Q: The target is the Toprim domain of the Staphylococcus aureus recombination protein RecR: SVICVVEDDKDVIAMEKMREYKGLYHVLHGSISPMDGIGPEDINIPSLIERLKNDEVSELILAMNPNLEGESTAMYISRLVKPIGIKVTRLAQGLS

The starting antibody Fv, with its heavy chain (HC) and light chain (LC) each numbered sequentially, is: VH: QITLKESGPTLVKPTQTLTLTCTVSGFSLTSAKVHWIRQPPGKALEWLGVINGDGDKYYNAAFMSRLTITKDNSKNQVVLTMNNMDPVDTATYYCARTIEDDLYFDYWGQGTLVTVSS VL: DIQMTQSPSSLSASVGDRVTITCKASQDIVKFLAWYQQKPGKAPKLLIYDASSRATGVPDRFSGSGYGTDFTFTISSLQPEDIATYFCQQDAMILITFGQGTKLEIK

The two are predicted to dock like this:
């Protein structure tokens, strides 16, 4: 299966409006923010990792917002899941 | 052979704008990210910002009001512009690269000392 | 931002000694820590990435370990050319931060 990772529920709505994606979602409910003291354990990253280990996932799509926090989150997840061997795709420009 | 080299003025007066150029060789600016990092004399390294292969930019919040990073992929140049220089900005300025989503710097320029004084 | 606390700030050791430097992160950074060597007047050189992976061309006497917040850098048998300042760097998050360095001298 394919999982699209988004920061919040509004991003799911935006992705669904494009009508090109048919896979599953994982909602982080936030983003990594070193300045605000929000780390990976404060958002749904550990549960994503468990989901990837327990499910048959062929591709992970990272659909973070194009800002410092979104880029930080995408880079962290990408590096953390690399040893699992799942294909990781970054959306370059967001959902518009 | 992968190289990065910083060039620009070595002396800047307070309030002036600093412009430094990082010239790269041995890799494409579209497939790598170039960061600017500085080191005040006797102090720790400070990360300033990055320009990604696709042109997206991210800056350290402490400097973002006066910092601009641009590049010209065809000239293999990354340019740092820093407004309103102050004597506390005296430092050795480095450009360095990362690839893919890694944030460790595999290649560094030799650095250029910029002194800010009247 | 993530603060990196490095210790000791300086140390002196003899050729052949085992040298250990520690680095502590203010937040969990998993394994995303790098170690650099910086000789006077020179740019840093990458030695270790991902806490324990040796960069290309780096001698086997340099090693790293750690996970989470506590990290260790080791030189198994100190050589004369290892005189330098050593820095840790967290590379978990794009707002990159560095330790203040450990100055290593040969006695």
């Amino acid at each position: 299966s394919v999982i699209c990772v988004v920061e919040d529920d509004k991003d799911v709505i935006a992705m669904e409006k494009m009508r090109e994606y048919k896979g599953l979602y994982h909602v982080l409910h936030g983003s990594i923010s070193p300045m605000d003291g929000i780390g990976p354990e404060d958002i749904n990253i550990p549960s994503l990792i468990e989901r990837l280990k327990n499910d048959e996932v062929s591709e992970l799509i990272l659909a973070m917002n194009p800002n410092l926090e979104g880029e930080s989150t995408a880079m962290y997840i990408s590096r953390l899941v690399k040893p699992i061997g799942i294909k990781v795709t970054r959306l370059a420009q967001g959902l518009s | 052979q992968i190289t990065l080299k910083e060039s620009g003025p070595t002396l800047v007066k307070p309030t002036q704008t600093l412009t430094l150029t990082c010239t790269v060789s041995g890799f494409s600016l579209t497939s790598a990210k170039v960061h600017w990092i500085r080191q005040p004399p006797g102090k720790a390294l400070e990360w300033l910002g990055v320009i990604n292969g696709d042109g997206d930019k991210y800056y350290n919040a402490a400097f973002m009001s006066r910092l601009t990073i641009t590049k010209d992929n065809s000239k293999n140049q990354v340019v740092l512009t820093m407004n309103n220089m102050d004597p506390v900005d005296t430092a050795t300025y480095y450009c360095a690269r990362t690839i893919e989503d890694d944030l460790y710097f595999d290649y560094w320029g030799q650095g250029t000392l910029v002194t800010v004084s009247s | 931002d993530i603060q990196m606390t490095q210790s000791p700030s300086s140390l002196s050791a003899s050729v052949g000694d085992r040298v250990t430097i520690t680095c502590k992160a203010s937040q969990d950074i998993v394994k995303f820590l790098a170690w650099y060597q910086q000789k006077p007047g020179k740019a840093p050189k990458l030695l270790i990435y991902d806490a324990s992976s040796r960069a290309t061309g780096v001698p086997d006497r340099f090693s790293g370990s750690g996970y989470g917040t506590d990290f260790t850098f080791t030189i198994s048998s100190l050589q004369p050319e290892d005189i330098a300042t050593y820095f840790c760097q967290q590379d978990a998050m794009i707002l990159i931060t560095f330790g203040q360095g450990t100055k290593l001298e040969i006695k």

A: All structures and binding outcomes here are computed predictions, untested by experiment.

Q: Step 1 changes A to P at HC position 32 and A to S at LC position 92. What happens?

A: HC A32 has no stable target contact, while the LC A92 backbone hydrogen-bonds to target R79. The model finds binding about as likely as before, so the template, the best design so far, stays unchanged. HC P32 makes no lasting contact either, and LC S92 only grazes target Y76 and R79. A new salt bridge from LC D50 to target R79 may offset the lost bond.

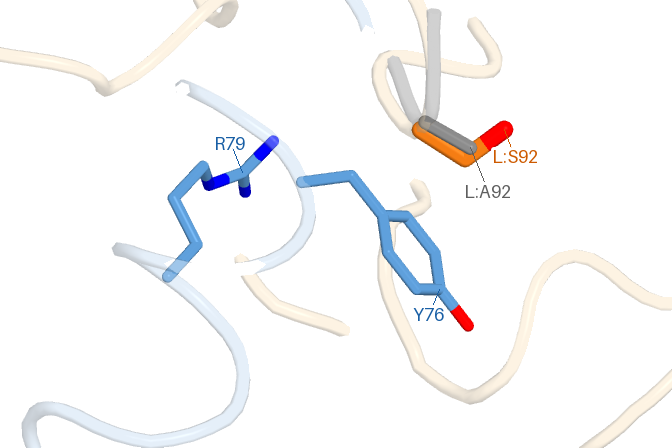
A to S at LC position 92 beside target Y76 and R79, with the old side chain gray, the new one orange and target residues blue. Dashes in these pictures mark polar contacts in a single prediction; some don't hold up in repeat predictions, and the text doesn't count them.

Q: Step 2 changes M to F at LC position 93 and I to L at LC position 94. What do they touch?

A: In CDR-L3, M93 rests against target I32, P34 and P40, and I94 against target L68. The variant is more likely to bind, by the model, and becomes the template. LC F93 adds target Y76, while LC L94 adds target E71 and S72, with a backbone hydrogen bond to the serine. LC V30 and L95 lose their packing. The aromatic ring and differently branched leucine may fill this largely nonpolar surface better, though neither can be credited alone.

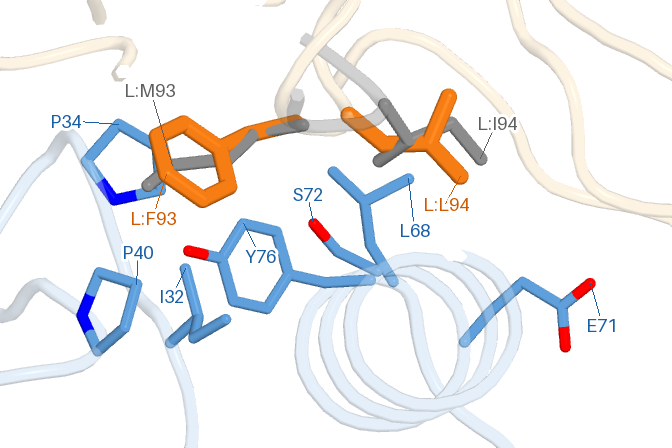
M to F at LC position 93 and I to L at 94, with target I32, P34, P40, L68, S72 and Y76.

Q: What about step 3, I to G at HC position 99 and L to Q at HC position 103?

A: Both sit in CDR-H3, where I99 has no steady partner and L103 lies against target M75. Predicted binding becomes far less likely, and the template stands. HC Q103 still meets that methionine, but HC D101 no longer does, and the salt bridge to target K82 shifts from HC E100 to D101. Glycine may loosen the loop, or the polar amide may suit methionine poorly.

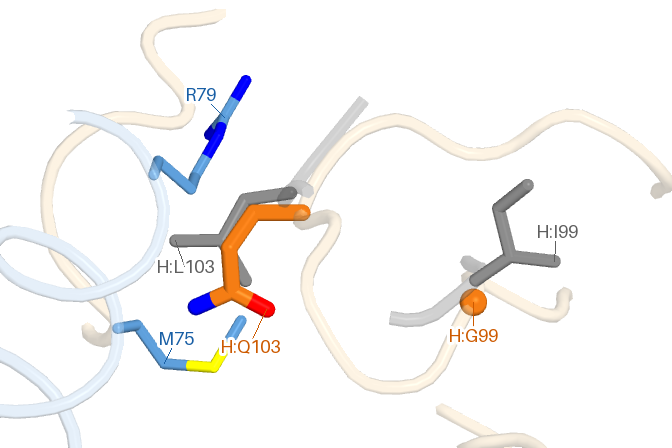
I to G at HC position 99 and L to Q at 103, with target M75 and R79.

Q: Step 4 changes only L to N at HC position 103. How does it fare?

A: Replacing the leucine that covers target M75 makes binding less likely in the model, so leucine stays. HC N103 keeps the contact. Asparagine branches like leucine, but its polarity probably makes it a poorer partner for methionine.

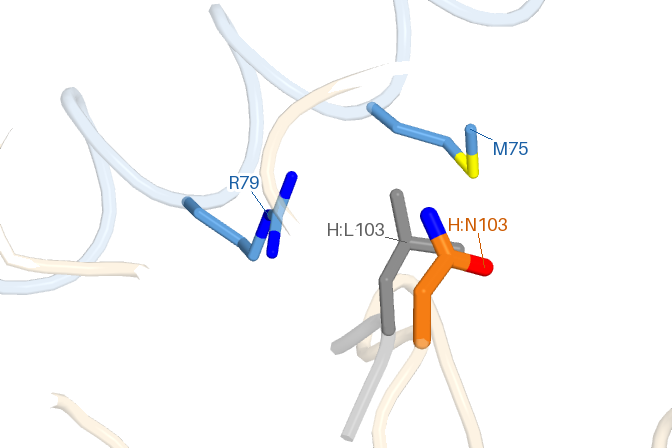
L to N at HC position 103, with target M75 and R79.

Q: And step 5, K to R at HC position 33?

A: This CDR-H1 lysine forms a salt bridge with target E71, close to the like charge of target R90. By the model, the arginine version is more likely to bind, and it is carried forward. HC R33 keeps both relationships and also reaches target M75, as LC L94 now does. Its broad, flat guanidinium group plausibly adds packing while preserving the charge pair.

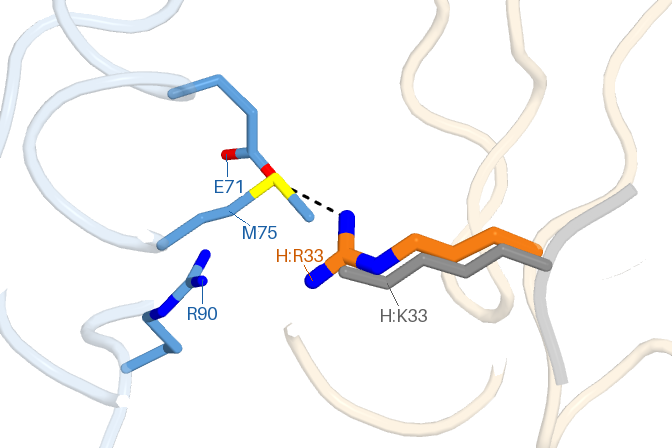
K to R at HC position 33, with target E71, M75 and R90.

Q: Step 6 pairs Y to S at HC position 58 with D to G at LC position 91. What follows?

A: HC Y58, in CDR-H2, lies across target N67, L68 and E71, and the LC D91 backbone hydrogen-bonds to target R79. This design is predicted to be much less likely to bind and is dropped. LC G91 retains the backbone bond, whereas HC S58 merely brushes target L68 and E71. Losing the ring is a likely cause, although glycine could contribute.

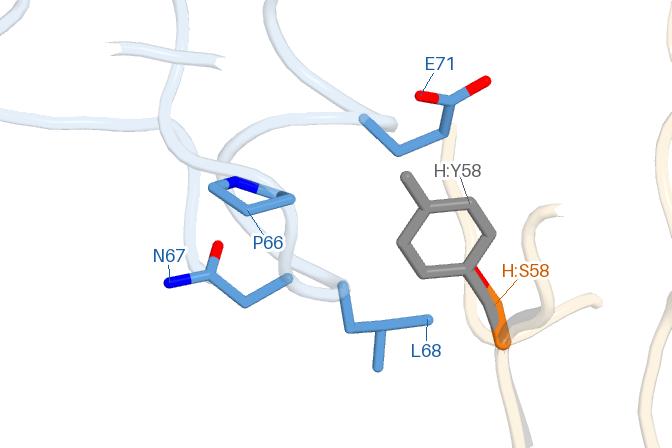
Y to S at HC position 58, with target P66, N67, L68 and E71.

Q: What comes of step 7, L to R at HC position 103 with A to G at LC position 92?

A: The leucine contacts target M75, and the alanine's backbone bonds to target R79. The modelled chance of binding falls sharply, so neither substitution is kept. HC R103 still meets target M75 but brings positive charge near target R79, which loses its hydrogen bonds to the backbones of LC residue 92 and HC D101. Repulsion and added flexibility may outweigh new salt bridges from LC D50 and D91.

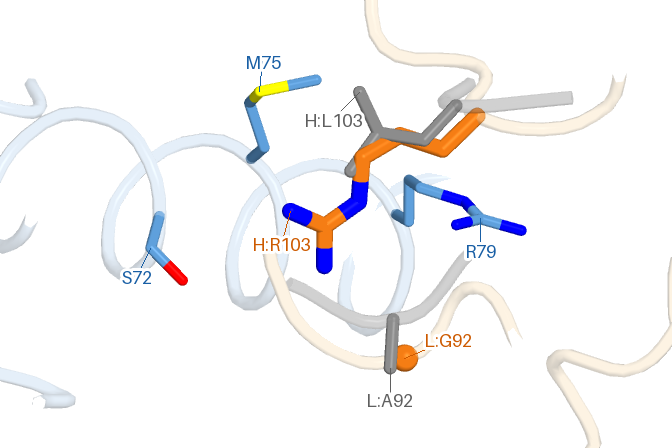
L to R at HC position 103 and A to G at LC position 92, with target S72, M75 and R79.

Q: Step 8 is L to V at HC position 103. What does the model say?

A: With the leucine against target M75 replaced, it rates binding far less likely, and the template holds. HC V103 only skims target M75 and R79. Valine is nonpolar but shorter, which suggests that reach matters as well as hydrophobicity.

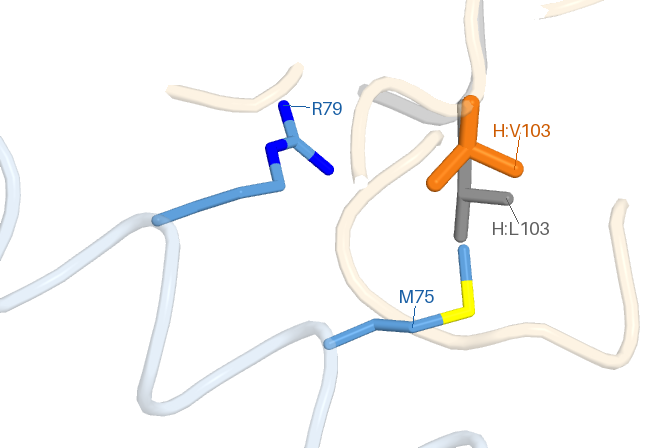
L to V at HC position 103, with target M75 and R79.

Q: How about step 9, D to I at HC position 102?

A: This CDR-H3 aspartate has only faint contact with target M75 and R79. The variant comes out less likely to bind in the prediction and is set aside. HC I102 is equally peripheral, but the backbone bonds from HC D101 and LC A92 to target R79 disappear, and salt bridges rearrange. An acidic residue here may help position the loop beside the target's positive charges.

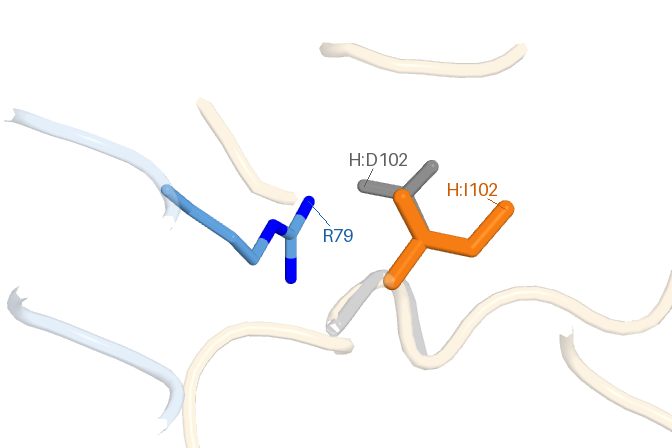
D to I at HC position 102, with target R79.

Q: Step 10 changes V to N at LC position 30. What is the effect?

A: In the template, this CDR-L1 valine just grazes target Y76. Binding is more likely, by the model, making this the new template. LC N30 touches that tyrosine just as lightly, while nearby LC F32 gains contact with target L80. The loop may settle differently, but the asparagine's own contacts do not explain the gain.

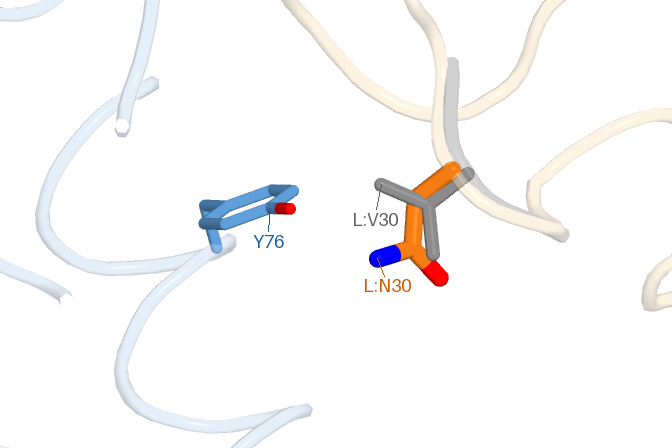
V to N at LC position 30, with target Y76.

Q: Step 11 combines Y to S at HC position 59 with L to I at HC position 103. How does that compare?

A: HC Y59, in CDR-H2, hardly meets target L68, and HC L103 rests on target M75. The pair lowers the predicted likelihood of binding and is not adopted. HC S59 and I103 keep much the same contacts, leaving no clear explanation. Isoleucine's branching may fit less well, or the tyrosine may support its own loop.

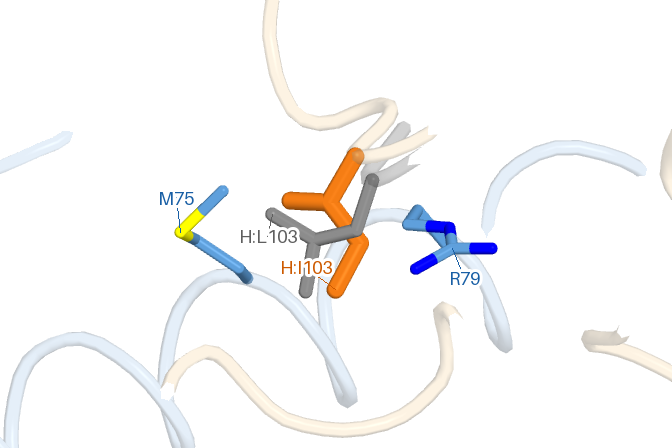
L to I at HC position 103, with target M75 and R79.

Q: And step 12, R to W at HC position 33 with D to M at HC position 101?

A: HC R33 pairs with target E71 and touches target M75. HC D101 contacts target M75, hydrogen-bonds to target S78 and R79, and forms a salt bridge with target R90. The model judges the variant far less likely to bind, so both stay. HC W33 and M101 still lie against the target, but those polar bonds vanish, along with the one from HC N52 to target E71. Nonpolar bulk apparently cannot replace this network, though each substitution's share is unknown.

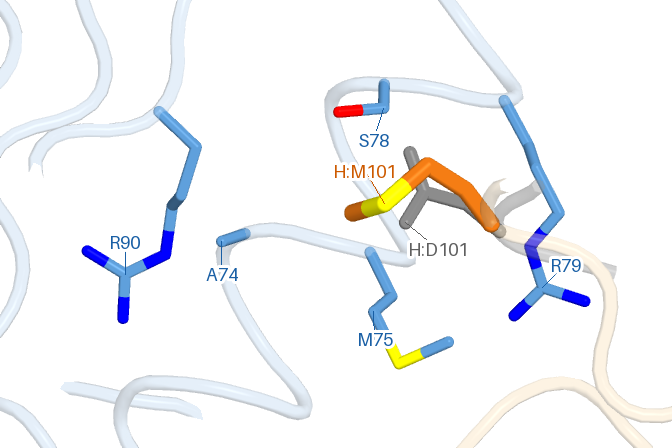
D to M at HC position 101, with target M75, S78, R79 and R90.

Q: What happens in step 13, N to T at HC position 52?

A: This CDR-H2 asparagine hydrogen-bonds to target E71. Predicted binding is about equally likely, and the template remains. HC T52 has no persistent contact, so the bond looks dispensable, perhaps because HC R33 still engages that glutamate.

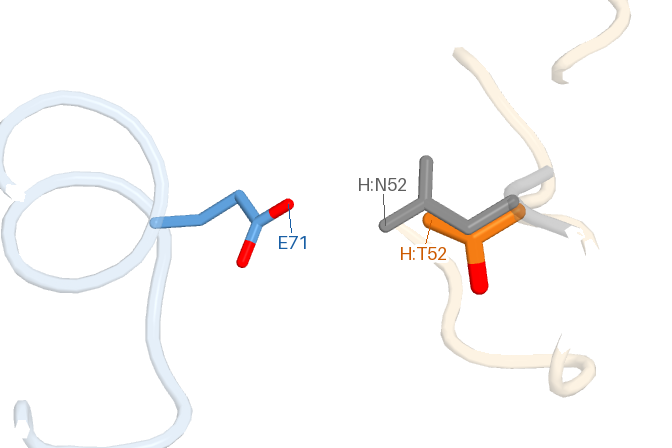
N to T at HC position 52, with target E71.

Q: Step 14 is D to E at HC position 102. What results?

A: The aspartate lightly touches target M75 and R79. The model sees binding as neither more nor less likely, so aspartate is retained. HC E102 settles against target R79 without evident benefit. Compared with isoleucine, this suggests that keeping an acidic side chain matters more than its length.

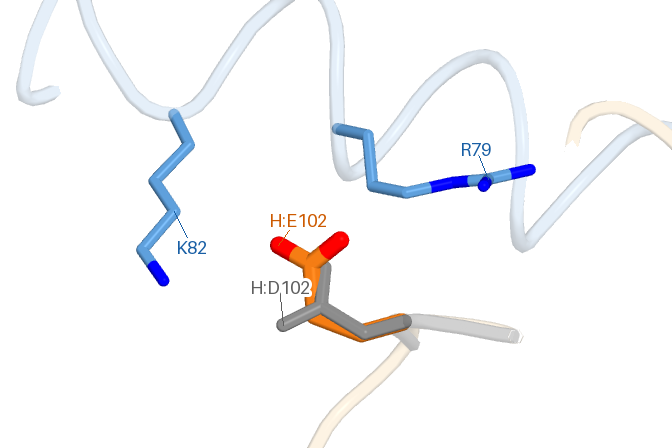
D to E at HC position 102, with target R79 and K82.

Q: Step 15 combines N to T at HC position 52 with L to P at LC position 95. How does it do?

A: HC N52 bonds to target E71, while LC L95, in CDR-L3, only brushes target L68. The computed likelihood of binding is essentially unchanged, and the template stays. HC T52 again gives up the bond, and LC P95 remains marginal, which may explain why proline is tolerated.

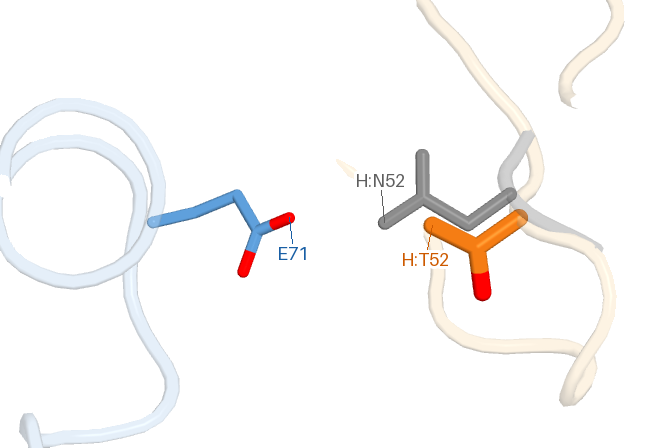
N to T at HC position 52, beside target E71.

Q: Which design is best overall?

A: It carries K to R at HC position 33, plus V to N at position 30, M to F at 93 and I to L at 94 in the LC. By the model, it is far more likely to bind than the start, with a confidently predicted interface.

Its sequence is: VH: QITLKESGPTLVKPTQTLTLTCTVSGFSLTSARVHWIRQPPGKALEWLGVINGDGDKYYNAAFMSRLTITKDNSKNQVVLTMNNMDPVDTATYYCARTIEDDLYFDYWGQGTLVTVSS VL: DIQMTQSPSSLSASVGDRVTITCKASQDINKFLAWYQQKPGKAPKLLIYDASSRATGVPDRFSGSGYGTDFTFTISSLQPEDIATYFCQQDAFLLITFGQGTKLEIK

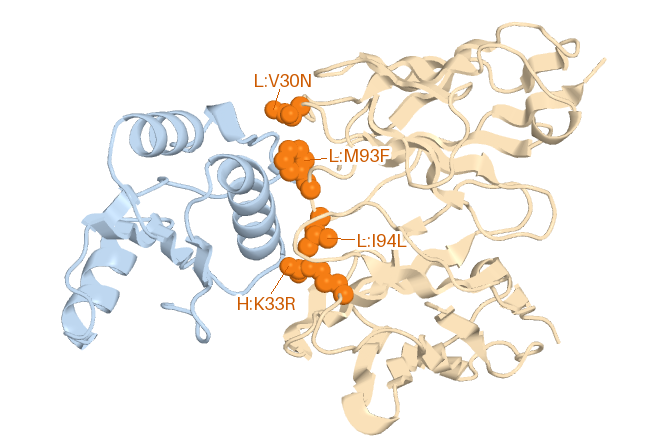
The whole final complex, with the target pale blue, the binder pale orange and side chains that differ from the start as orange spheres.

Q: What does this target want from a binder?

A: The predictions favor well-fitted nonpolar packing beside complementary charges. Aromatic LC F93 covers target I32, P34, P40 and Y76, and LC F32 meets target Y76, R79 and L80. HC Y58 and LC L94 gather around target L68, while leucine at HC position 103 suits target M75 best among the residues tried.

For polar contacts, they favor HC R33 facing target E71, HC D101 facing target S78 and R90, an acid at HC position 102 and asparagine at LC position 30. HC E100 pairs with target K82, and both CDR3 backbones hold target R79. HC position 52 and LC position 95 tolerate the substitutions tried.

The predictions argue against a shorter or polar residue at HC position 103 and against isoleucine at HC position 102. Less certainly, since these come in paired substitutions, they also disfavor removing the HC Y58 ring, placing positive charge beside target R79 and trading salt bridges for nonpolar bulk.